The target is the outer membrane subunit of a bacteriophage N4 receptor from Planctomycetota, or possibly one domain of it. The site is mostly helical, mixing many charged side chains with hydrophobic patches, and the binder is an antibody Fv.

Target sequence: MSDDQQNPDQMYDAANALKDAGDLEGAVEALFKVLEVDPDHLHANMALGVHLQKLGRLDESIKHAVRVTEIQPDDPFSFTQLSVIYQRCGRIPEAEDAMAQAHVLQGRPASTGQPDSSQHAGGGNG

Starting design: VH: QVQLVQSGAEVKKPGASVKVSCKASGYTFTSYHINWVRQAPGQGLEWMGEILRKVGITYYDEKFQGRVTMTRDTSISTAYMELSRLRSDDTAVYYCARDDGGKDTGFDYWGQGTTVTVSS VL: DIQMTQSPSFLSASVGDRVTITCRASQSIYLDLAWYQQKPEKAPKRLIYKASTLDSGVPSRFSGSGSGTEFTLTISSLQPEDFATYYCQQYHDATKTFGQGTKLEIK

A model of the two together, with the target as the first chain:
Amino acid sequence: MSDDQQNPDQMYDAANALKDAGDLEGAVEALFKVLEVDPDHLHANMALGVHLQKLGRLDESIKHAVRVTEIQPDDPFSFTQLSVIYQRCGRIPEAEDAMAQAHVLQGRPASTGQPDSSQHAGGGNG
Amino acid sequence: QVQLVQSGAEVKKPGASVKVSCKASGYTFTSYHINWVRQAPGQGLEWMGEILRKVGITYYDEKFQGRVTMTRDTSISTAYMELSRLRSDDTAVYYCARDDGGKDTGFDYWGQGTTVTVSS
Amino acid sequence: DIQMTQSPSFLSASVGDRVTITCRASQSIYLDLAWYQQKPEKAPKRLIYKASTLDSGVPSRFSGSGSGTEFTLTISSLQPEDFATYYCQQYHDATKTFGQGTKLEIK
């Protein structure tokens, strides 16, 4: 039995097959092997963020979700995922900051030309 | 040459706040996380939290949540750590340290440390 | 949090000795471990990262080994300048916990 898996994409595919077969913990272990070969492997870090969250290993999930935002600093969806994971950890201010960055990257307009209703909680008018 | 230069020693009374600065040079400031670590007299190293490289999102150790604020000014390559409601057991040397986040290598460069003494 | 336990807490040895310091993690941290040296009144200095990769400029008498939960730092022939406190650190999760330290004194 050889430990010479040198193609991280093939190793990732094998880890994904374990996940598809219902072996989430085995998939996580295989994904860590991918990162030994290529620490910057995008899909392995993305998968670890999701899988560790499902397994309740939330601080580990955060590390990999943060790593994805470092690999893809201009991708708003990586920050949305990070926000979800922070919320699951009870890290609410961090989650708000991540979501704000996702909105910045989406180019969200400050105003869309509709009447201003943004500051009225509870149905008041202003 | 990479350098992290911290502000000078501080003496504070209980209940006050302290803000320590960490000025970086010799590298692209926004390419690395800044971590804060403290060391009480005769004690070990205690991680306090980090500010992320790209967008300045912070992550604090639970022990300091609600008392610590980490910020930065990228125009002058400087990170800050502010600790509020100081107690005598906050007496420590406070270090800033750099990590590249994505390389999984720990902290490669450290500031010289800032002594904060909290006494009545 | 992942707890890091070093042993021994204190070590006395002679110049030329082989010294081994151990670090145990409360759960698997894979290879996500660094070793630091700290001399009195100085900032820590990284010696090793990824459990076994020697940092640039660190003398070859230092080596690291281990994976998972058990890690060692070895000094193959202790020198007078190696008198210091040594810390392990995990960075496997978002918290970056340190071991309590091992103070190495030269006999």

Every structure and outcome here is a computed prediction, and none comes from a binding experiment. Numbering is sequential along each chain. Binder residues carry VH or VL, and unmarked residues are the target's. Each candidate is built on and compared with the template, the best design so far.

## Candidate 1

VH Y59->R replaces a CDR-H2 tyrosine that hydrogen-bonds to D59 and R91 and lies against I62, Y86 and E94. The candidate scores below the template. The pose shifts and arginine only grazes I62, Y86 and R91, suggesting that a flexible, charged chain fills this space less well than a ring.

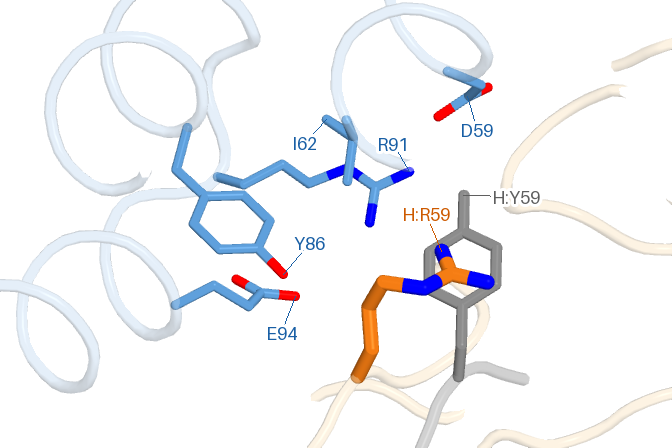
VH Y59->R, with the old side chain gray, the new one orange and target D59, I62, Y86, R91 and E94 blue. Here and below, any dashes link polar atoms that lie close in one sampled model; the discussion ignores those that don't recur across predictions.

## Candidate 2

In CDR-H2, VH R53->Q changes an arginine that rests against E70 and hydrogen-bonds to its backbone. The result scores far below the template. No reliable pose emerges, though losing reach and positive charge beside a glutamate is a plausible cause.

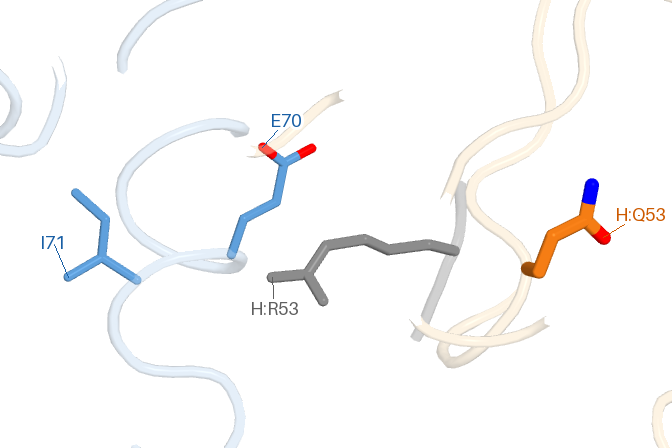
VH R53->Q near target E70 and I71, overlaid on the template's pose.

## Candidate 3

VH V55->S + VL Y30->D alters a CDR-H2 valine touching F79 and Q101, and a CDR-L1 tyrosine touching F32 and hydrogen-bonding to E36. Together they score below the template, with an uncertain pose. Serine offers less hydrophobic surface and aspartate could repel E36, but their effects cannot be separated.

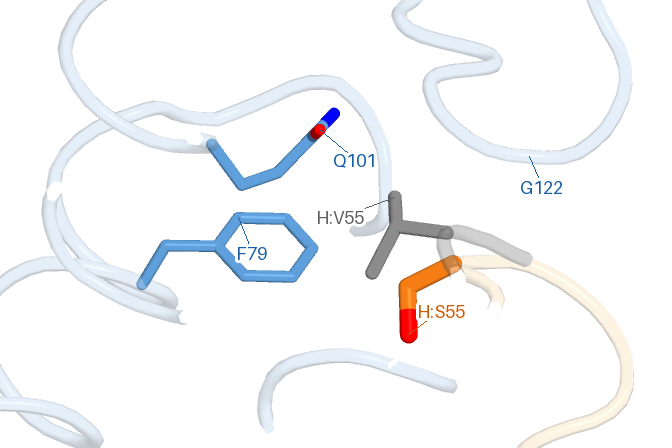
VH V55->S with target F79, Q101 and G122.

## Candidate 4

VH L52->Y + VL H92->L changes a CDR-H2 leucine against V66 and a CDR-L3 histidine that meets F32 and hydrogen-bonds to E60. This pair scores far below the template and cannot be placed reliably. Crowding by tyrosine, loss of the histidine's bond, or both may be responsible.

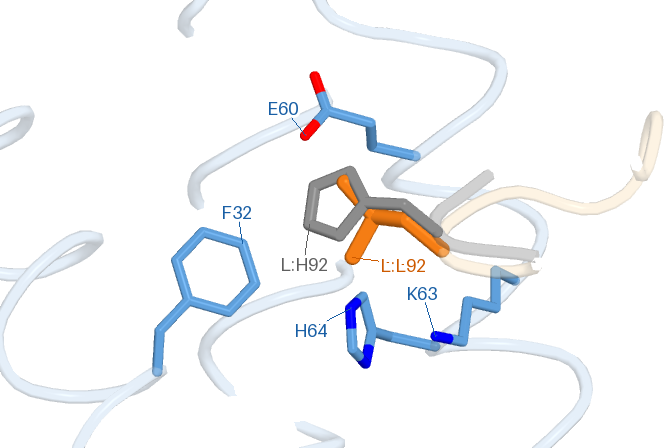
VL H92->L near target F32, E60, K63 and H64, overlaid on the template's pose.

## Candidate 5

VH D104->F replaces the CDR-H3 aspartate that forms a salt bridge with K63. It scores below the template. The new contacts are uncertain, but phenylalanine cannot balance the lysine's charge, which may explain the drop.

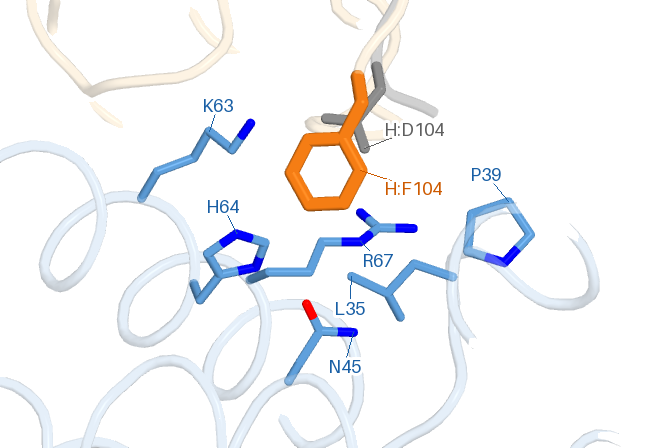
VH D104->F with target residues including K63, H64 and R67.

## Candidate 6

VL Y30->R exchanges the tyrosine beside F32 and E36. The candidate scores level with the template and is not kept. Arginine still touches F32 and forms salt bridges with E29 and E36, perhaps offsetting the lost ring.

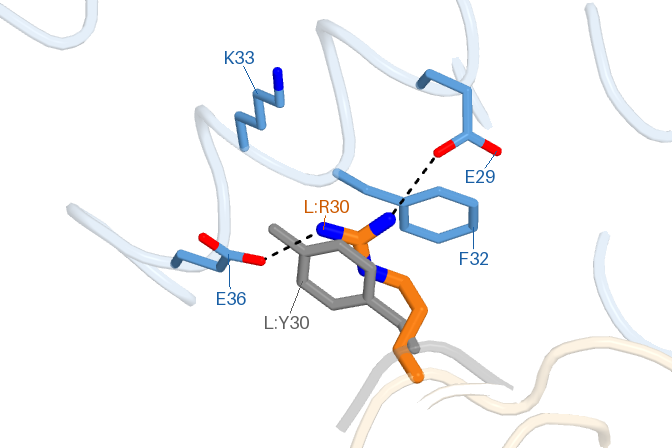
VL Y30->R with target E29, F32, K33 and E36.

## Candidate 7

VL Y30->L puts leucine in place of the same tyrosine at F32 and E36. Again the score is about even, and the starting design remains the template. Leucine keeps only the F32 contact, so the E36 hydrogen bond seems dispensable in this setting.

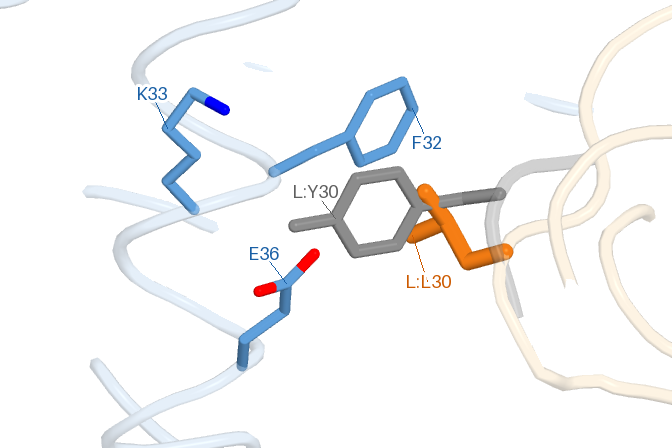
VL Y30->L beside target F32, K33 and E36.

## Candidate 8

In CDR-L3, VL D93->S replaces an aspartate lying against D59 and E60. Scoring far above the template, this candidate takes its place. Serine touches both acids without bringing a negative charge, so relief of repulsion is the likely reason. Elsewhere, VL T95 gains a hydrogen bond to D59 and VL Y30 reaches E29, while VL D32 loses its salt bridge with K63.

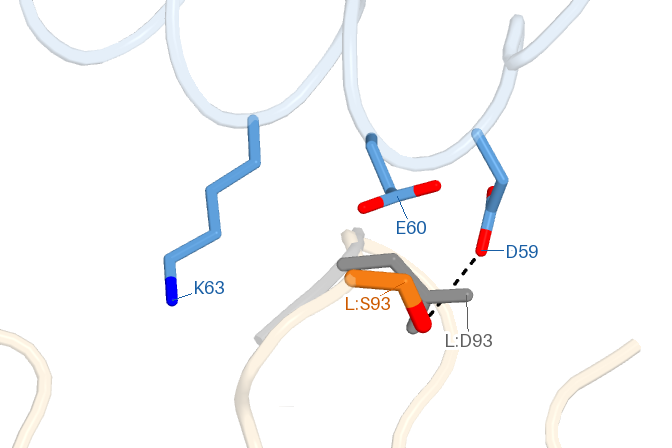
VL D93->S with target D59, E60 and K63.

## Candidate 9

VL L31->K changes a CDR-L1 leucine with no consistent target contact. It scores above the template and is carried forward. Lysine forms a salt bridge with E36, which probably accounts for the gain. The pose also shifts: VH K54 meets E70, VL Y30 touches K33 and moves its hydrogen bond from E29 to E36, and VH G102 loses its backbone bond to R67.

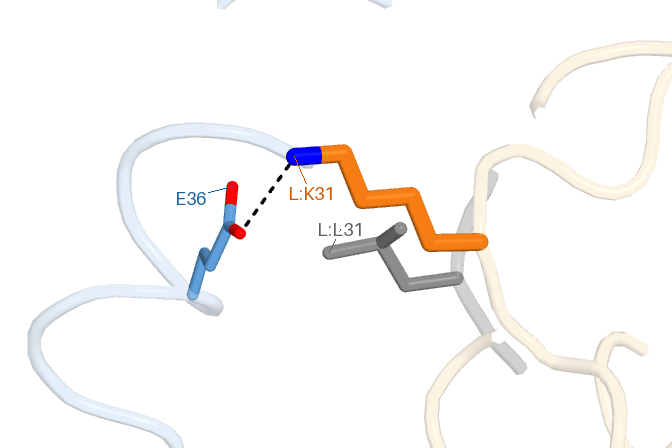
VL L31->K beside target E36.

## Candidate 10

VL A94->G trims a CDR-L3 alanine that touches I62 and shares a backbone hydrogen bond with D59. The score falls far below the template's. The bond survives, but the I62 contact goes, as does that between VL Y30 and K33. The methyl group probably fills a small hydrophobic space, and glycine may also loosen the loop.

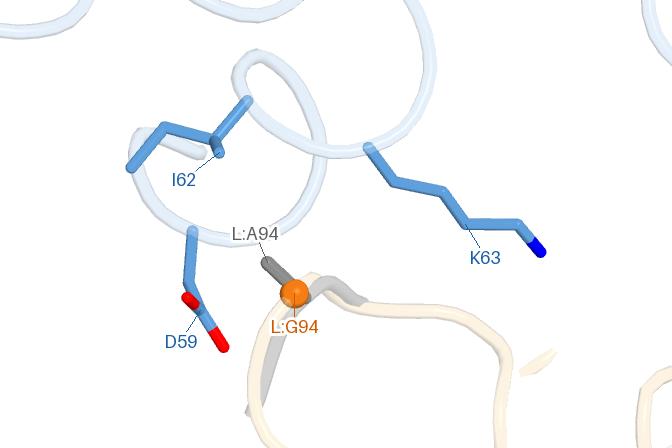
VL A94->G with target D59, I62 and K63.

## Candidate 11

VH R53->Q + VH Y59->N replaces the arginine, now salt-bridged to E70, and the tyrosine lodged among D59, I62, Y86, R91 and E94. The combination scores far below the template. In a shifted pose, glutamine makes no lasting contact and asparagine keeps only a hydrogen bond to R91. VH K54 also lets go of E70, and VH Y60 of R91. Both replacements may contribute, since each position suffers when changed alone in the starting design.

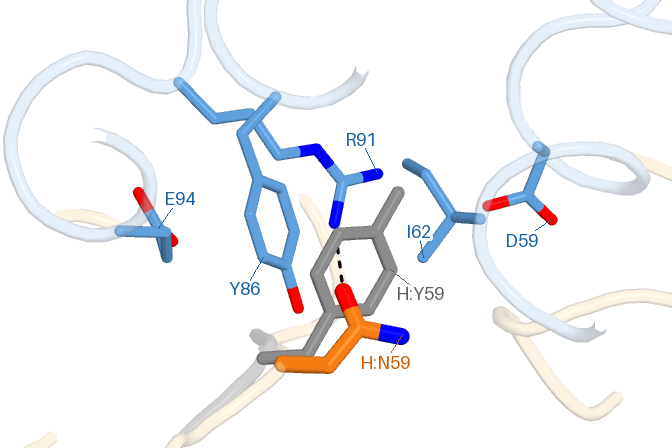
VH Y59->N with target D59, I62, Y86, R91 and E94.

## Candidate 12

VH Y59->R returns on the current template, where the tyrosine still links D59 and R91 and covers I62 and Y86. It scores below the template. The pose shifts, and arginine forms a salt bridge with D59 but sits near the positive R91. Repulsion and lost ring packing probably outweigh the new pairing.

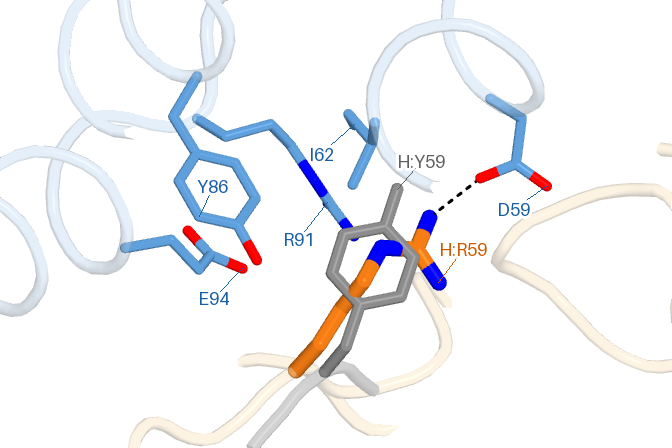
VH Y59->R among target D59, I62, Y86, R91 and E94.

## Candidate 13

VH I57->F + VH G102->P changes a CDR-H2 isoleucine now touching Y86, D97 and A98, and a CDR-H3 glycine that brushes P39, D40 and R67. The pair scores above the template, and both replacements are kept. Phenylalanine spreads across F79, L82, D97, A98 and Q101, and proline's backbone hydrogen-bonds to R67. A fuller hydrophobic fit or a stiffer loop could help, but neither replacement is tested alone.

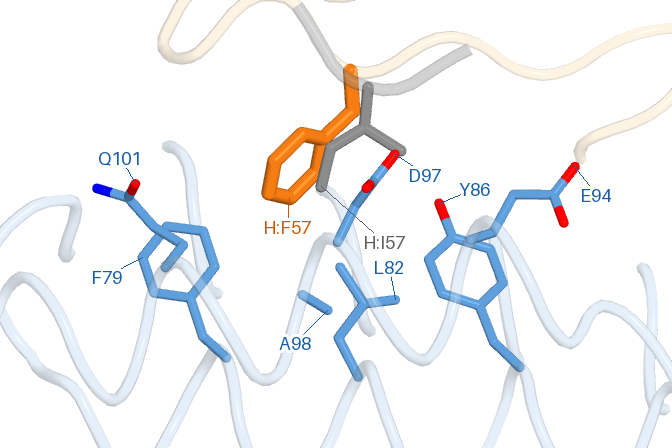
VH I57->F with target residues including F79, L82, D97, A98 and Q101.

## Candidate 14

VH F57->D swaps the ring lying across F79, L82, D97, A98 and Q101 for an acid. This scores far below the template. Aspartate leaves that patch and only skims N125, while VH P102 loses its bond to R67. A short, negative side chain is probably ill suited to a hydrophobic surface bordered by D97.

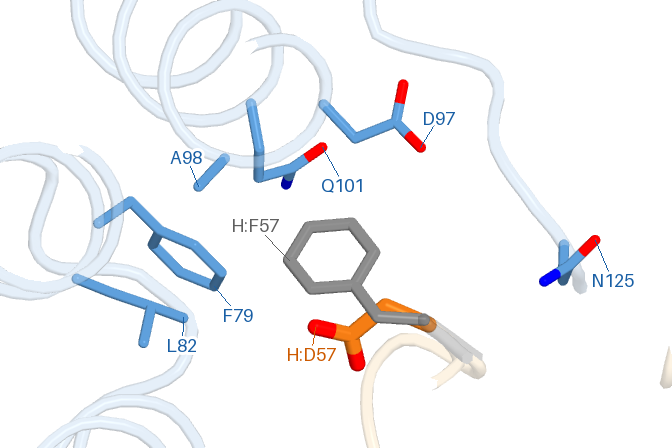
VH F57->D with target F79, L82, D97, A98, Q101 and N125.

## Candidate 15

VL Y30->F removes the hydroxyl from a tyrosine that now lies along E29, F32 and K33 and hydrogen-bonds to E36. It scores on a par with the template, which stays. Phenylalanine touches all of these residues, suggesting that the ring suffices.

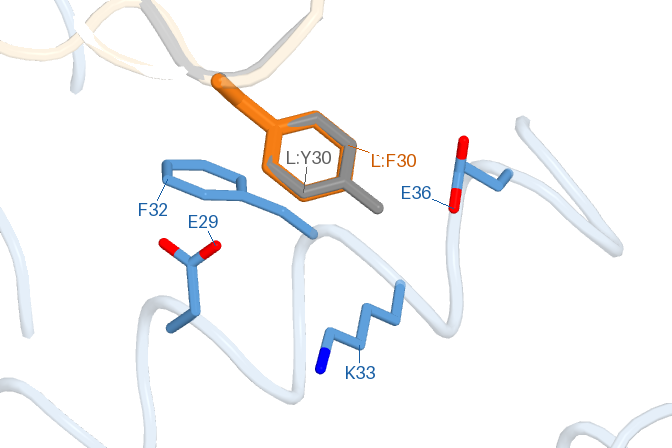
VL Y30->F with target E29, F32, K33 and E36.

## Candidate 16

VH G101->A adds a methyl group to a CDR-H3 glycine whose backbone hydrogen-bonds to R67. The score is essentially unchanged, and the replacement is not kept. The bond persists, presumably because it needs no side chain, though VH H33 loses its hydrogen bond to E70.

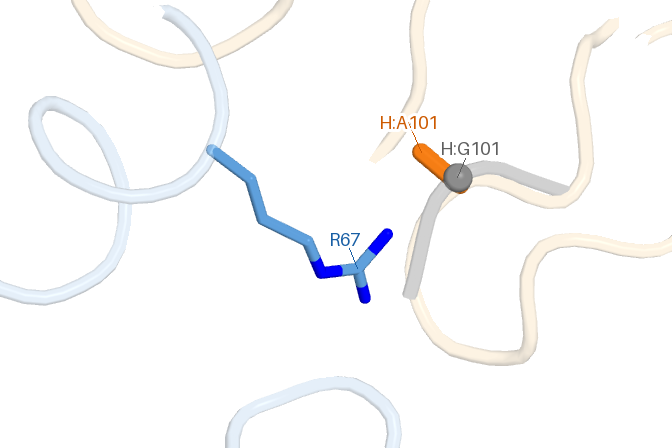
VH G101->A beside target R67.

## Candidate 17

VL Y30->L is repeated, with the tyrosine now contacting E29, F32, K33 and E36. This time it scores below the template. Leucine reaches only F32, VL K31 loses its salt bridge with E36, and VL S93 and VL T95 lose hydrogen bonds to D59. The ring may now support neighboring contacts that the starting design lacks, which would explain the contrast with candidate 7.

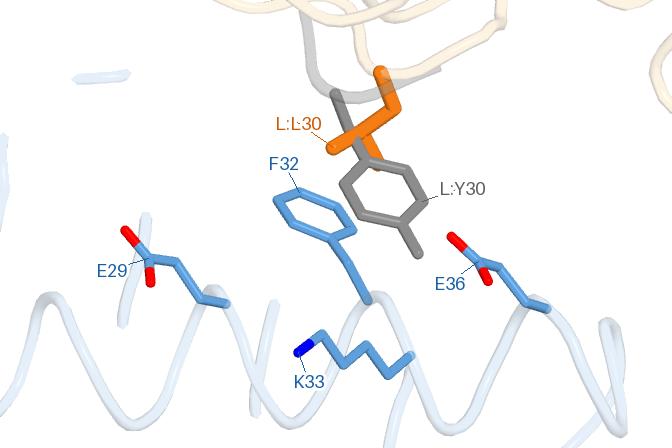
VL Y30->L with target E29, F32, K33 and E36.

## The final design and the target's preferences

The best design is candidate 13, which scores far above the start and carries VH I57->F + VH G102->P + VL L31->K + VL D93->S.

Final design: VH: QVQLVQSGAEVKKPGASVKVSCKASGYTFTSYHINWVRQAPGQGLEWMGEILRKVGFTYYDEKFQGRVTMTRDTSISTAYMELSRLRSDDTAVYYCARDDGPKDTGFDYWGQGTTVTVSS VL: DIQMTQSPSFLSASVGDRVTITCRASQSIYKDLAWYQQKPEKAPKRLIYKASTLDSGVPSRFSGSGSGTEFTLTISSLQPEDFATYYCQQYHSATKTFGQGTKLEIK

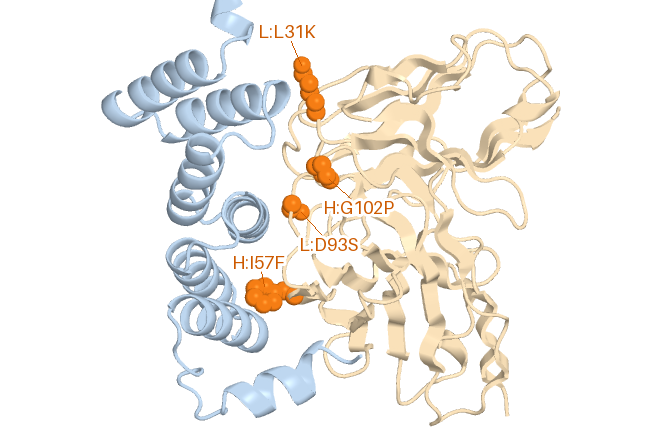
The final complex, with the target pale blue, the binder pale orange and side chains that differ from the start as orange spheres.

In VH, the predictions favor a CDR-H2 that combines aromatic packing with matched charge: VH F57 over F79, L82 and A98, VH Y59 between D59 and R91, and VH R53 against E70. In CDR-H3, they favor an acid at VH D104 facing K63. Backbone atoms hold R67, with alanine tolerated at VH G101, while support for VH P102 comes only in combination with VH F57.

In VL, they favor a small, neutral VL S93 beside D59 and E60, the methyl of VL A94 against I62, and a positive VL K31 near E36. VL position 30 accepts arginine or leucine in the starting design, but in the final one an aromatic ring does better than leucine.

For stronger predicted binding, avoid acids next to D59 and E60 or on the F79 patch, arginine in place of VH Y59, glycine at VL A94, and removal of the charges that pair with E70 and K63.